Interviewer: A loop tryptophan sits where this antibody Fv meets Bifidobacterium longum acylphosphatase.

The target is: MRQSANLVRKHIVVTGLVQGVGFRYFTVTQARRLGVQGWVRNCRDGSVELEAQGSSDAVQALVEQLAIGPRWSEVSHVAVHDMPIIDETARAFGVRQ

The starting binder is: VH: QVQLVQSGAEVKKPGASVKVSCKASGYNFTTYSIHWVRQAPGQGLEWIGYIVIIEDYPYYNQKFKNRVTMTRDTSTSTAYMELSRLRSEDTAVYYCAREYMPDFRTPDAMDIWGQGTTLTVSS VL: DIQMTQSPSSLSASVGDRVTITCKASQSLDKFGKKYLNWYQQKPGKAPKLLIYAASTLQSGVPSRFSGSGSGTDFTLTISPVQAEDFATYYCQQGLKLPLTFGAGTKLELK

Backbone model:
Amino acid sequence: MRQSANLVRKHIVVTGLVQGVGFRYFTVTQARRLGVQGWVRNCRDGSVELEAQGSSDAVQALVEQLAIGPRWSEVSHVAVHDMPIIDETARAFGVRQ
Amino acid sequence: QVQLVQSGAEVKKPGASVKVSCKASGYNFTTYSIHWVRQAPGQGLEWIGYIVIIEDYPYYNQKFKNRVTMTRDTSTSTAYMELSRLRSEDTAVYYCAREYMPDFRTPDAMDIWGQGTTLTVSS
Amino acid sequence: DIQMTQSPSSLSASVGDRVTITCKASQSLDKFGKKYLNWYQQKPGKAPKLLIYAASTLQSGVPSRFSGSGSGTDFTLTISPVQAEDFATYYCQQGLKLPLTFGAGTKLELK
């Protein structure tokens, strides 16, 4: 069995005007286009939280899109932290409750 | 045939609430947002807010934030707007309208509107 | 909030005339190389009808006598030649920032 050496998983929190502006749908659309797996959700504090797993280049491209956001968002900050990769992933990127 | 069909006219007293429905047909309901816009007699158009259907998440004009609730039911392709603590100034025609939202950066607009729902608030 | 100032508030025209309606935004509506300005037509007792989006793109089914232009804060709707069915109120609307906002409207009347 072969593991990808460039596979990464990131925990990401986006703050600002990011809820009610289509941010989760935007995130799913971008992640699926880039071949990134994981999930996104709204947090009670007004932030958007996600985990993203894929090639280093794909996850970086996703983070760059999140920093810009959809037209009605105003992104204040994107916090990114490494986390362990998960071997179980077969699902498309989606909204987590 | 793409259309939005709204519930019928309402007459309410001050302090009451109203819930207007907007039933979509002829398109994929979840790939659009639904906006709510009102027009008082002889006045212009005023945006109340919208709901991102797939997120089930509304955004309200702050003027209405404490009095308005927007919801939707994807199984019936219907959006709802509820306005509470009604005042005589809320007398208006209330419209729903759709806007396409695949990435929210492509310029688009409210391309299909419901027929309007007349609300009269009087003592 | 982005304020939209529309002028004139009303005007009279004859069938066959060229009519120009202006709309000014309190901040630029240009972003991502695109222009977030829409025009609607509304007849009495009817819902608004989209005419133009992205400042200059005609909505499907809208006659070519309608045209839009402009960038930044300054936008124009032109109707040439005016037809009998064009007597209505026209609204501009910015789609760049929430809350979405409309101009106060321009009523086009038969002279």
């Amino acid at each position: 069995m072969r593991q990808s050496a460039n596979l990464v998983r990131k925990h990401i929190v986006v703050t600002g005007l990011v809820q009610g502006v289509g941010f989760r749908y935007f995130t799913v659309t971008q992640a699926r286009r880039l071949g990134v797996q994981g999930w996104v959700r709204n947090c009670r504090d007004g932030s958007v939280e996600l985990e993203a797993q894929g090639s280093s280049d794909a996850v970086q491209a996703l983070v760059e899109q999140l920093a810009i956001g959809p037209r009605w968002s105003e992104v204040s900050h994107v916090a990114v932290h490494d986390m362990p990769i998960i071997d179980e992933t077969a699902r498309a990127f989606g909204v987590r409750q | 045939q793409v259309q939005l069909v709204q519930s019928g006219a309402e007459v309410k007293k001050p302090g009451a609430s109203v819930k207007v429905s907007c039933k979509a047909s002829g398109y994929n309901f979840t790939t659009y947002s639904i906006h709510w816009v009102r027009q008082a007699p002889g006045q212009g158009l005023e945006w109340i807010g919208y709901i991102v259907i797939i997120e089930d998440y509304p955004y309200y004009n702050q003027k209405f934030k404490n009095r308005v609730t927007m919801t939707r039911d994807t199984s019936t392709s219907t959006a709802y707007m509820e306005l509470s603590r009604l005042r005589s100034e809320d007398t208006a025609v209330y419209y729903c309208a759709r806007e396409y939202m695949p990435d929210f950066r492509t310029p688009d607009a409210m391309d299909i509107w419901g027929q309007g729902t007349t609300l009269t608030v009087s003592s | 909030d982005i304020q939209m100032t529309q002028s004139p508030s009303s005007l009279s025209a004859s069938v066959g005339d060229r009519v120009t309606i202006t709309c000014k935004a309190s901040q630029s509506l240009d972003k991502f190389g695109k222009k977030y300005l829409n025009w609607y037509q509304q007849k009495p007792g009817k819902a608004p009808k989209l005419l133009i989006y992205a400042a200059s793109t005609l909505q499907s089914g809208v006659p070519s006598r309608f045209s839009g232009s402009g960038s930044g804060t300054d936008f124009t709707l032109t109707i040439s030649p005016v037809q009998a069915e064009d007597f209505a109120t026209y609204y501009c609307q910015q789609g760049l920032k929430l809350p979405l906002t409309f101009g106060a409207g321009t009523k086009l009347e038969l002279k």

Designer: Every structure and binding effect here is computed, not measured. H: and L: mark the heavy and light chains, each numbered sequentially; target residues have no prefix.

Interviewer: The first round pairs H:Y57T with H:P102G. The tyrosine contacts Q19 and G20; the proline grazes Y25 and T29. Is this a better binder?

Designer: Yes, it's predicted to be, and it becomes the parent sequence for further mutations. Threonine keeps G20 and trades a Q19 hydrogen bond for one to R24, while glycine makes no steady contact. L:K97 gains a salt bridge to E74. The smaller threonine may fit better, though either mutation could be responsible.

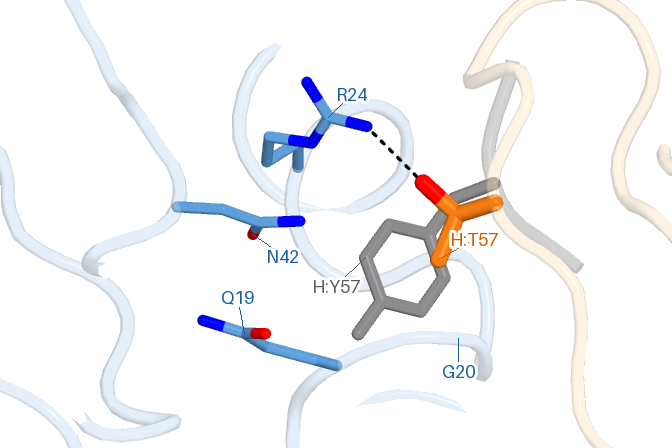
H:Y57T near Q19, G20 and R24, with the old side chain gray, the new orange and the target blue. Each close-up shows one of several predicted models, with close polar atoms joined by dashes; the discussion ignores those that don't recur across predictions.

Interviewer: Do H:T57Y and H:R105E strengthen or weaken binding? Threonine touches G20 and R24; arginine lies against F26 and I68, hydrogen-bonding to Q65 and the G69 backbone.

Designer: They're predicted to weaken it greatly, leaving no reliable pose. Glutamate probably cannot replace arginine's reach or hydrogen-bond donors.

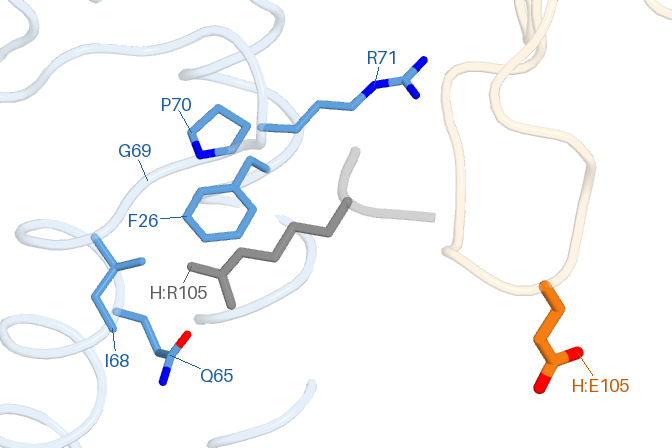
H:R105E on the parent's pose, near F26, Q65 and G69.

Interviewer: H:E55 binds R24's charge and backbone, and L:Y36 rests against R71. What do H:E55Y and L:Y36E do to affinity?

Designer: They sharply reduce predicted affinity, and the binder's placement becomes uncertain. Losing both a compact hydrogen-bond acceptor and R71's aromatic neighbour may explain it.

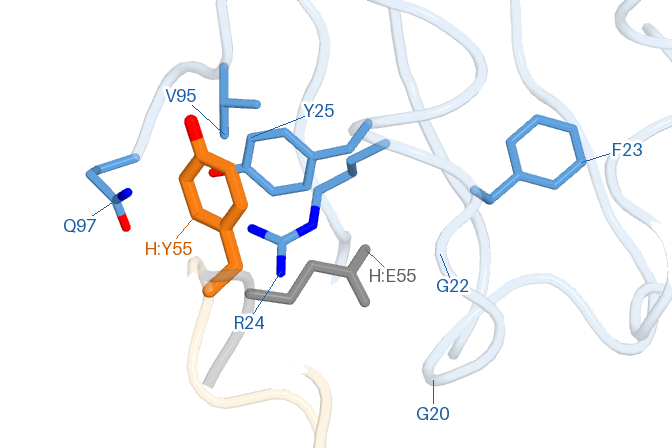
H:E55Y on the parent's pose, near G22, R24 and Y25.

Interviewer: H:E55W replaces that same R24 partner, while L:K97M removes the bridge to E74. A better binder?

Designer: No, a far poorer one in prediction, without a dependable pose. Tryptophan may crowd the backbone, and methionine has no charge to offer E74.

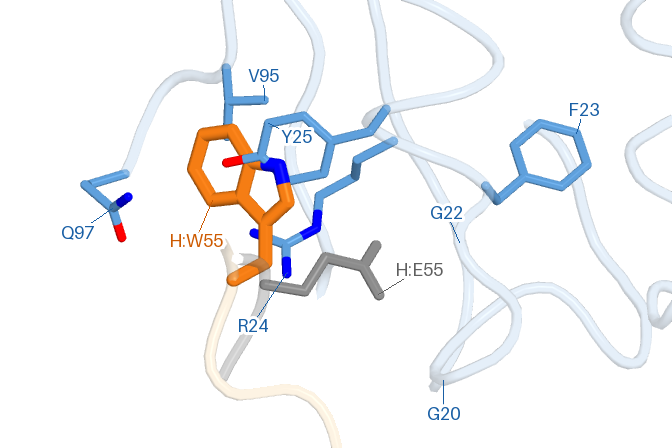
H:E55W on the parent's pose, near G22, R24 and Y25.

Interviewer: L:Y36F alters the ring against R71, and L:G95P the residue whose backbone hydrogen-bonds to W72. Stronger or weaker?

Designer: Much weaker, by prediction, with no trustworthy contacts to inspect. Proline may distort the backbone that holds W72, though the missing hydroxyl could also matter.

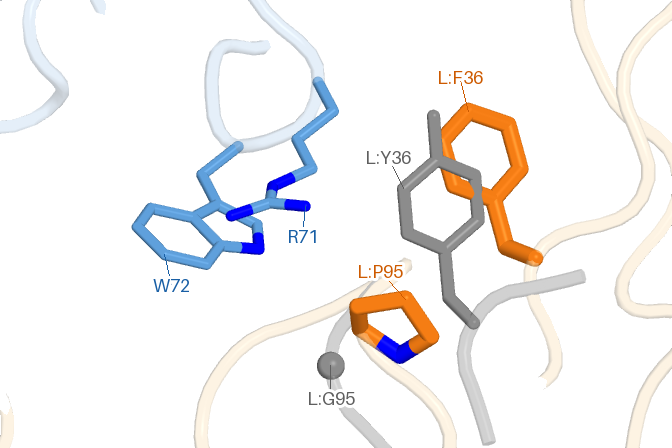
L:G95P and L:Y36F beside R71 and W72.

Interviewer: H:E99 forms a salt bridge with R71 and, like L:L98, touches W72. How do H:E99D and L:L98N affect affinity?

Designer: Computed affinity falls steeply, and no clear pose emerges. Two short polar side chains may make poor surroundings for W72's ring.

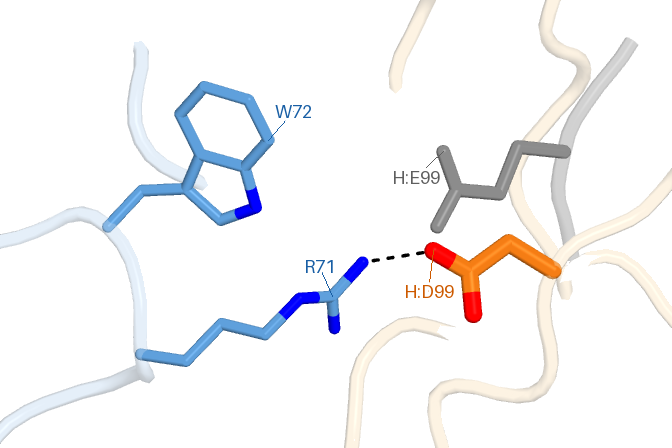
H:E99D beside R71 and W72.

Interviewer: H:Y50 touches W72 and hydrogen-bonds to the G20 backbone; L:L96 only brushes R71 and W72. Do H:Y50L and L:L96A make a better binder?

Designer: Yes, a better predicted binder, and the new parent sequence. Leucine keeps W72 without the hydrogen bond, and alanine stays peripheral. H:M101 gains W72 as L:L100 recedes, and L:K31 bonds to R71's backbone. The smaller residues may let neighbouring loops settle differently.

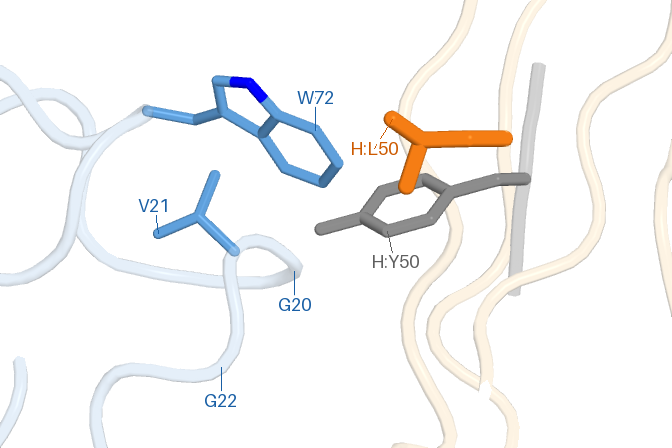
H:Y50L beside G20 and W72.

Interviewer: Do H:L50R, at that W72 contact, and H:T57M, against G20, strengthen or weaken binding?

Designer: They're expected to weaken it greatly. Yet arginine keeps W72 and bonds to G20's backbone, and methionine covers Q19 and G20, so the contacts don't explain it. Burying a charge may be costly.

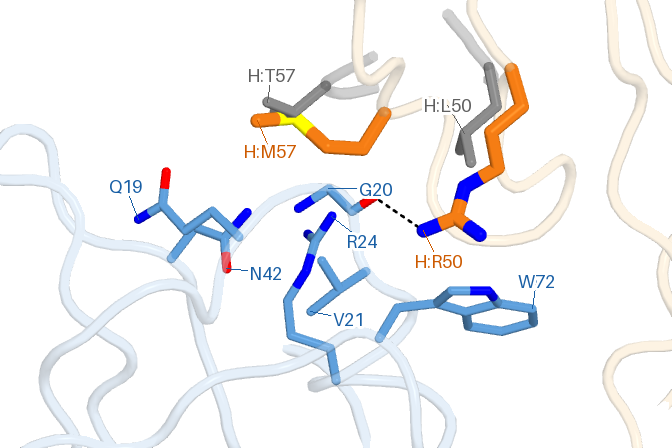
H:T57M and H:L50R near Q19, G20 and W72.

Interviewer: H:E55 now bonds to the G20, G22 and F23 backbone and pairs with R24; L:L100 skims W72. What do H:E55R and L:L100I do to affinity?

Designer: They cut modelled affinity severely, leaving the pose unresolved. Arginine's side chain cannot accept those hydrogen bonds and probably repels R24.

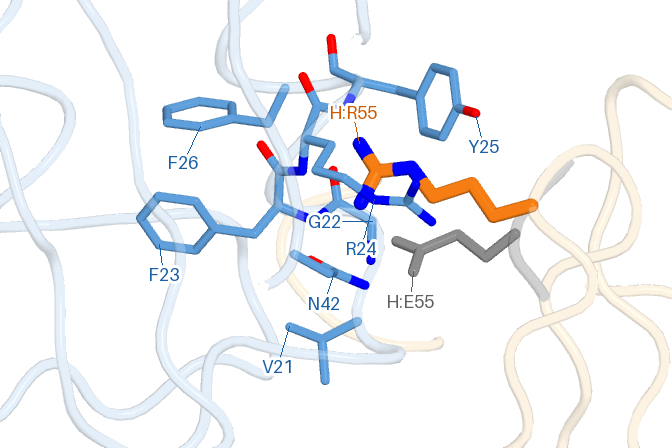
H:E55R on the parent's pose, near G22, F23 and R24.

Interviewer: H:D103 grazes F26, while L:F32 spans I68, P70 and R71. Is the H:D103L and L:F32L version better?

Designer: No, it's predicted to be far poorer, with no credible placement. Leucine may be too small to span the loop as a flat ring does.

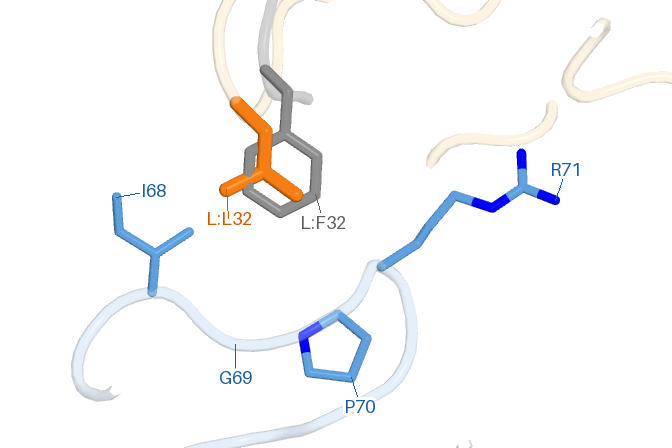
L:F32L beside I68, P70 and R71.

Interviewer: H:I54 touches Y25; H:F104 covers G22, Y25 and F26 and bonds backbone to backbone with R71. Stronger or weaker with H:I54Y and H:F104L?

Designer: Neither; predicted binding stays about the same, so the parent sequence stands. Both keep those contacts, tyrosine adding V95 and leucine P70. This patch seems to accept different hydrophobic shapes.

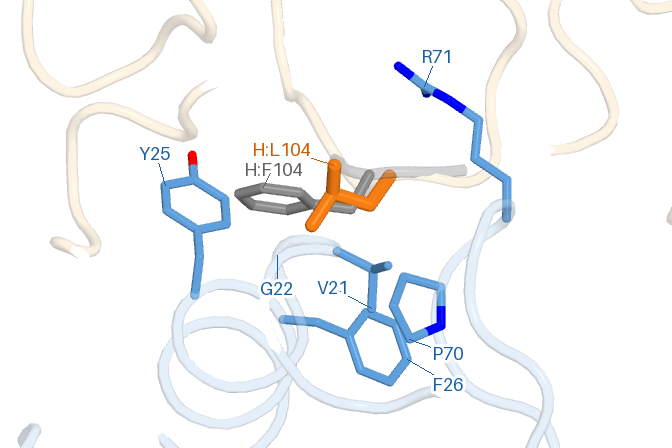
H:F104L among Y25, F26 and P70.

Interviewer: L:F32W enlarges the ring on I68, P70 and R71, and L:L98V shortens a W72 partner. What happens to affinity?

Designer: It's predicted to drop sharply. Tryptophan keeps I68 and R71, and valine keeps W72, but H:H35 and H:E99 lose W72. The enclosure around that residue may loosen.

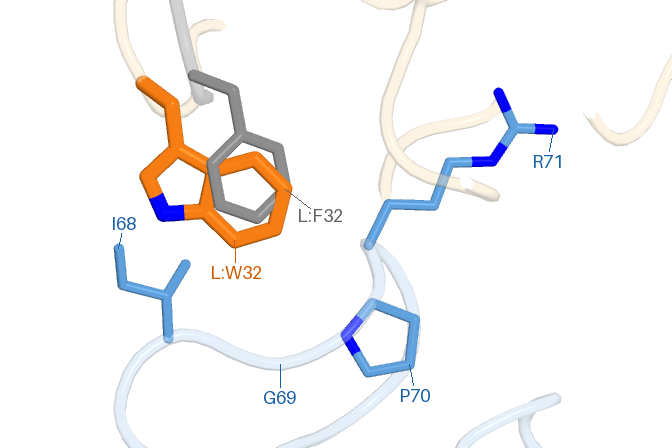
L:F32W beside I68, P70 and R71.

Interviewer: H:R105 holds F26, Q65 and G69; L:K31 bonds to R71's backbone. Do H:R105G and L:K31Y improve the binder?

Designer: No, modelled binding is far poorer and the pose doubtful. Removing two long, positively charged hydrogen-bond donors is the likely cost.

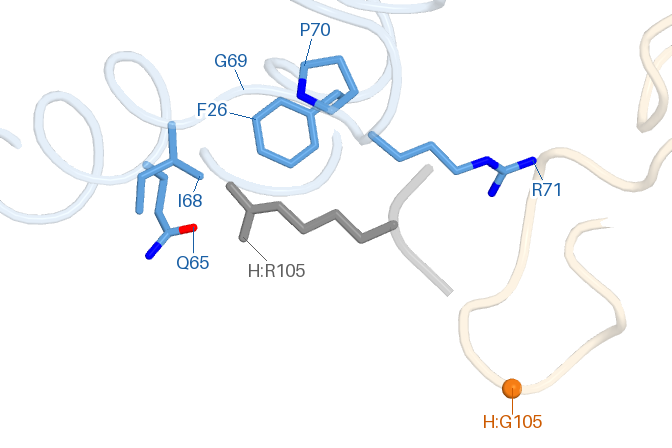
H:R105G on the parent's pose, near F26, Q65 and G69.

Interviewer: Take H:T57Y, at the G20 contact, with L:F32Y, against I68, P70 and R71. Stronger or weaker?

Designer: Much weaker, as computed, with no settled arrangement. Extra bulk or a hydroxyl may fit badly at either site.

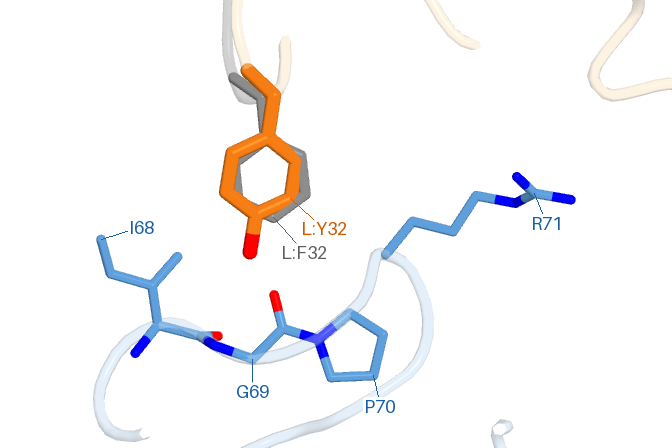
L:F32Y on the parent's pose, near I68, P70 and R71.

Interviewer: H:S33 hardly reaches W72. What does H:S33T do to affinity alongside L:F32W, on that same I68 to R71 stretch?

Designer: The pair greatly reduces predicted affinity. The binder shifts, tryptophan retains only I68, and H:H35 and H:E99 again lose W72. The larger ring may push the binder out of register.

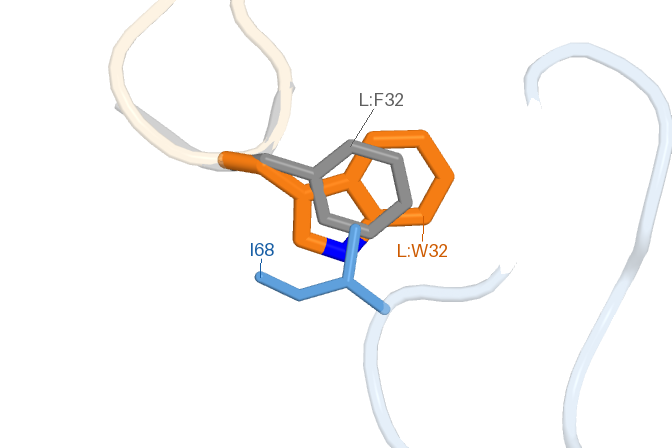
L:F32W near I68, with the old binder overlaid on the new pose.

Interviewer: L:F32I replaces that ring on I68, P70 and R71, and L:L100F enlarges a marginal W72 neighbour. A better binder?

Designer: No, far poorer in prediction. The new phenylalanine reaches W72, but isoleucine holds only I68. Lost packing along the loop may outweigh the gain.

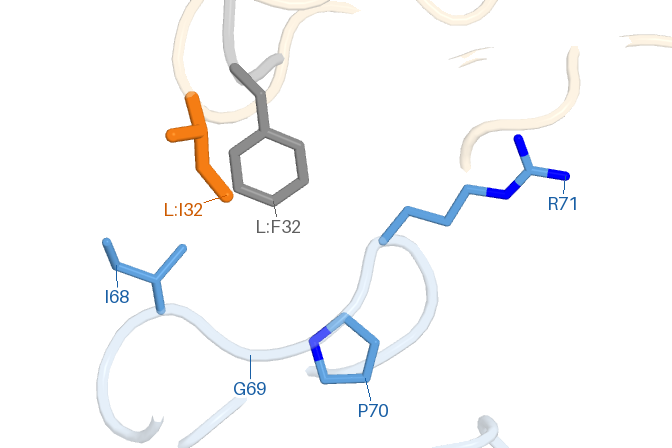
L:F32I beside I68, P70 and R71.

Interviewer: Does L:F32N, at the same three contacts, strengthen or weaken binding together with L:K97R, at the E74 bridge?

Designer: They're predicted to weaken it greatly. The pose moves, asparagine touches only I68, and arginine finds no steady partner. Positive charge alone apparently doesn't secure the bridge.

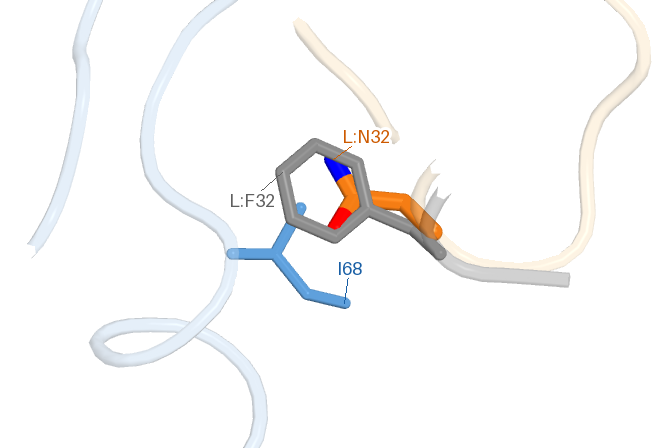
L:F32N near I68, with the old binder overlaid on the new pose.

Interviewer: H:E99 pairs with R71 and touches W72; H:D103 brushes F26. What do H:E99I and H:D103R do to affinity?

Designer: They raise predicted affinity, and both are kept. Isoleucine lies against W72, and H:R103's backbone bonds to R71. H:V52 gains V21 and G22, while H:E55 trades its R24 salt bridge for a bond to that residue's backbone. A nonpolar neighbour may suit W72 better, though neither mutation is tested alone.

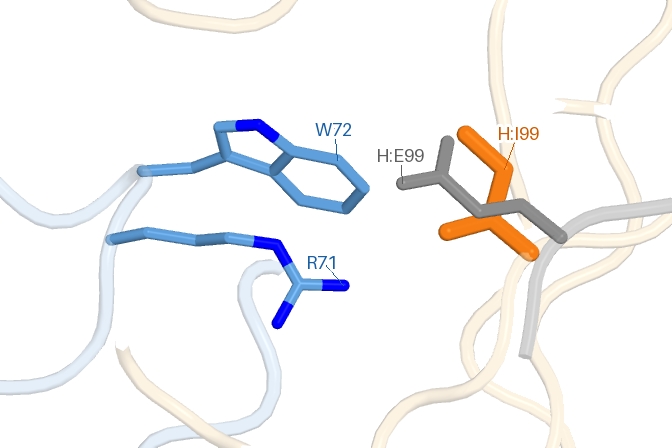
H:E99I beside R71 and W72.

Interviewer: Which design comes out best?

Designer: That one, predicted to bind far better than the start. It carries H:Y50L, H:Y57T, H:E99I, H:P102G, H:D103R and L:L96A.

Its sequence is: VH: QVQLVQSGAEVKKPGASVKVSCKASGYNFTTYSIHWVRQAPGQGLEWIGLIVIIEDTPYYNQKFKNRVTMTRDTSTSTAYMELSRLRSEDTAVYYCARIYMGRFRTPDAMDIWGQGTTLTVSS VL: DIQMTQSPSSLSASVGDRVTITCKASQSLDKFGKKYLNWYQQKPGKAPKLLIYAASTLQSGVPSRFSGSGSGTDFTLTISPVQAEDFATYYCQQGAKLPLTFGAGTKLELK

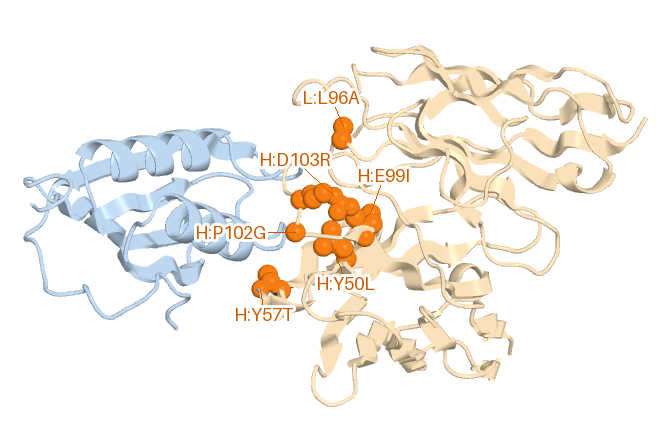
The final complex, with the target pale blue, the binder pale orange and side chains changed from the start as orange spheres.

Interviewer: What does this target want from a binder?

Designer: Mutations come in pairs here, so each position's preference is an inference. The predictions favor a largely nonpolar enclosure for W72, built from H:H35, H:L50, H:I99, H:M101, L:L98 and L:L100, with a backbone hydrogen bond from L:G95. R71 sits against L:F32 and L:Y36, held by backbone hydrogen bonds and a salt bridge to H:D108.

They also favor glutamate at H:55 for the G22 to Y25 backbone, compact threonine at H:57, arginine at H:105 for F26, Q65 and G69, and lysine at L:97 for E74. H:54 and H:104 appear to tolerate other hydrophobic side chains. They disfavor replacing phenylalanine at L:32, aromatic or positive residues at H:55, arginine at H:50, shorter or polar residues at L:98, and proline at L:95.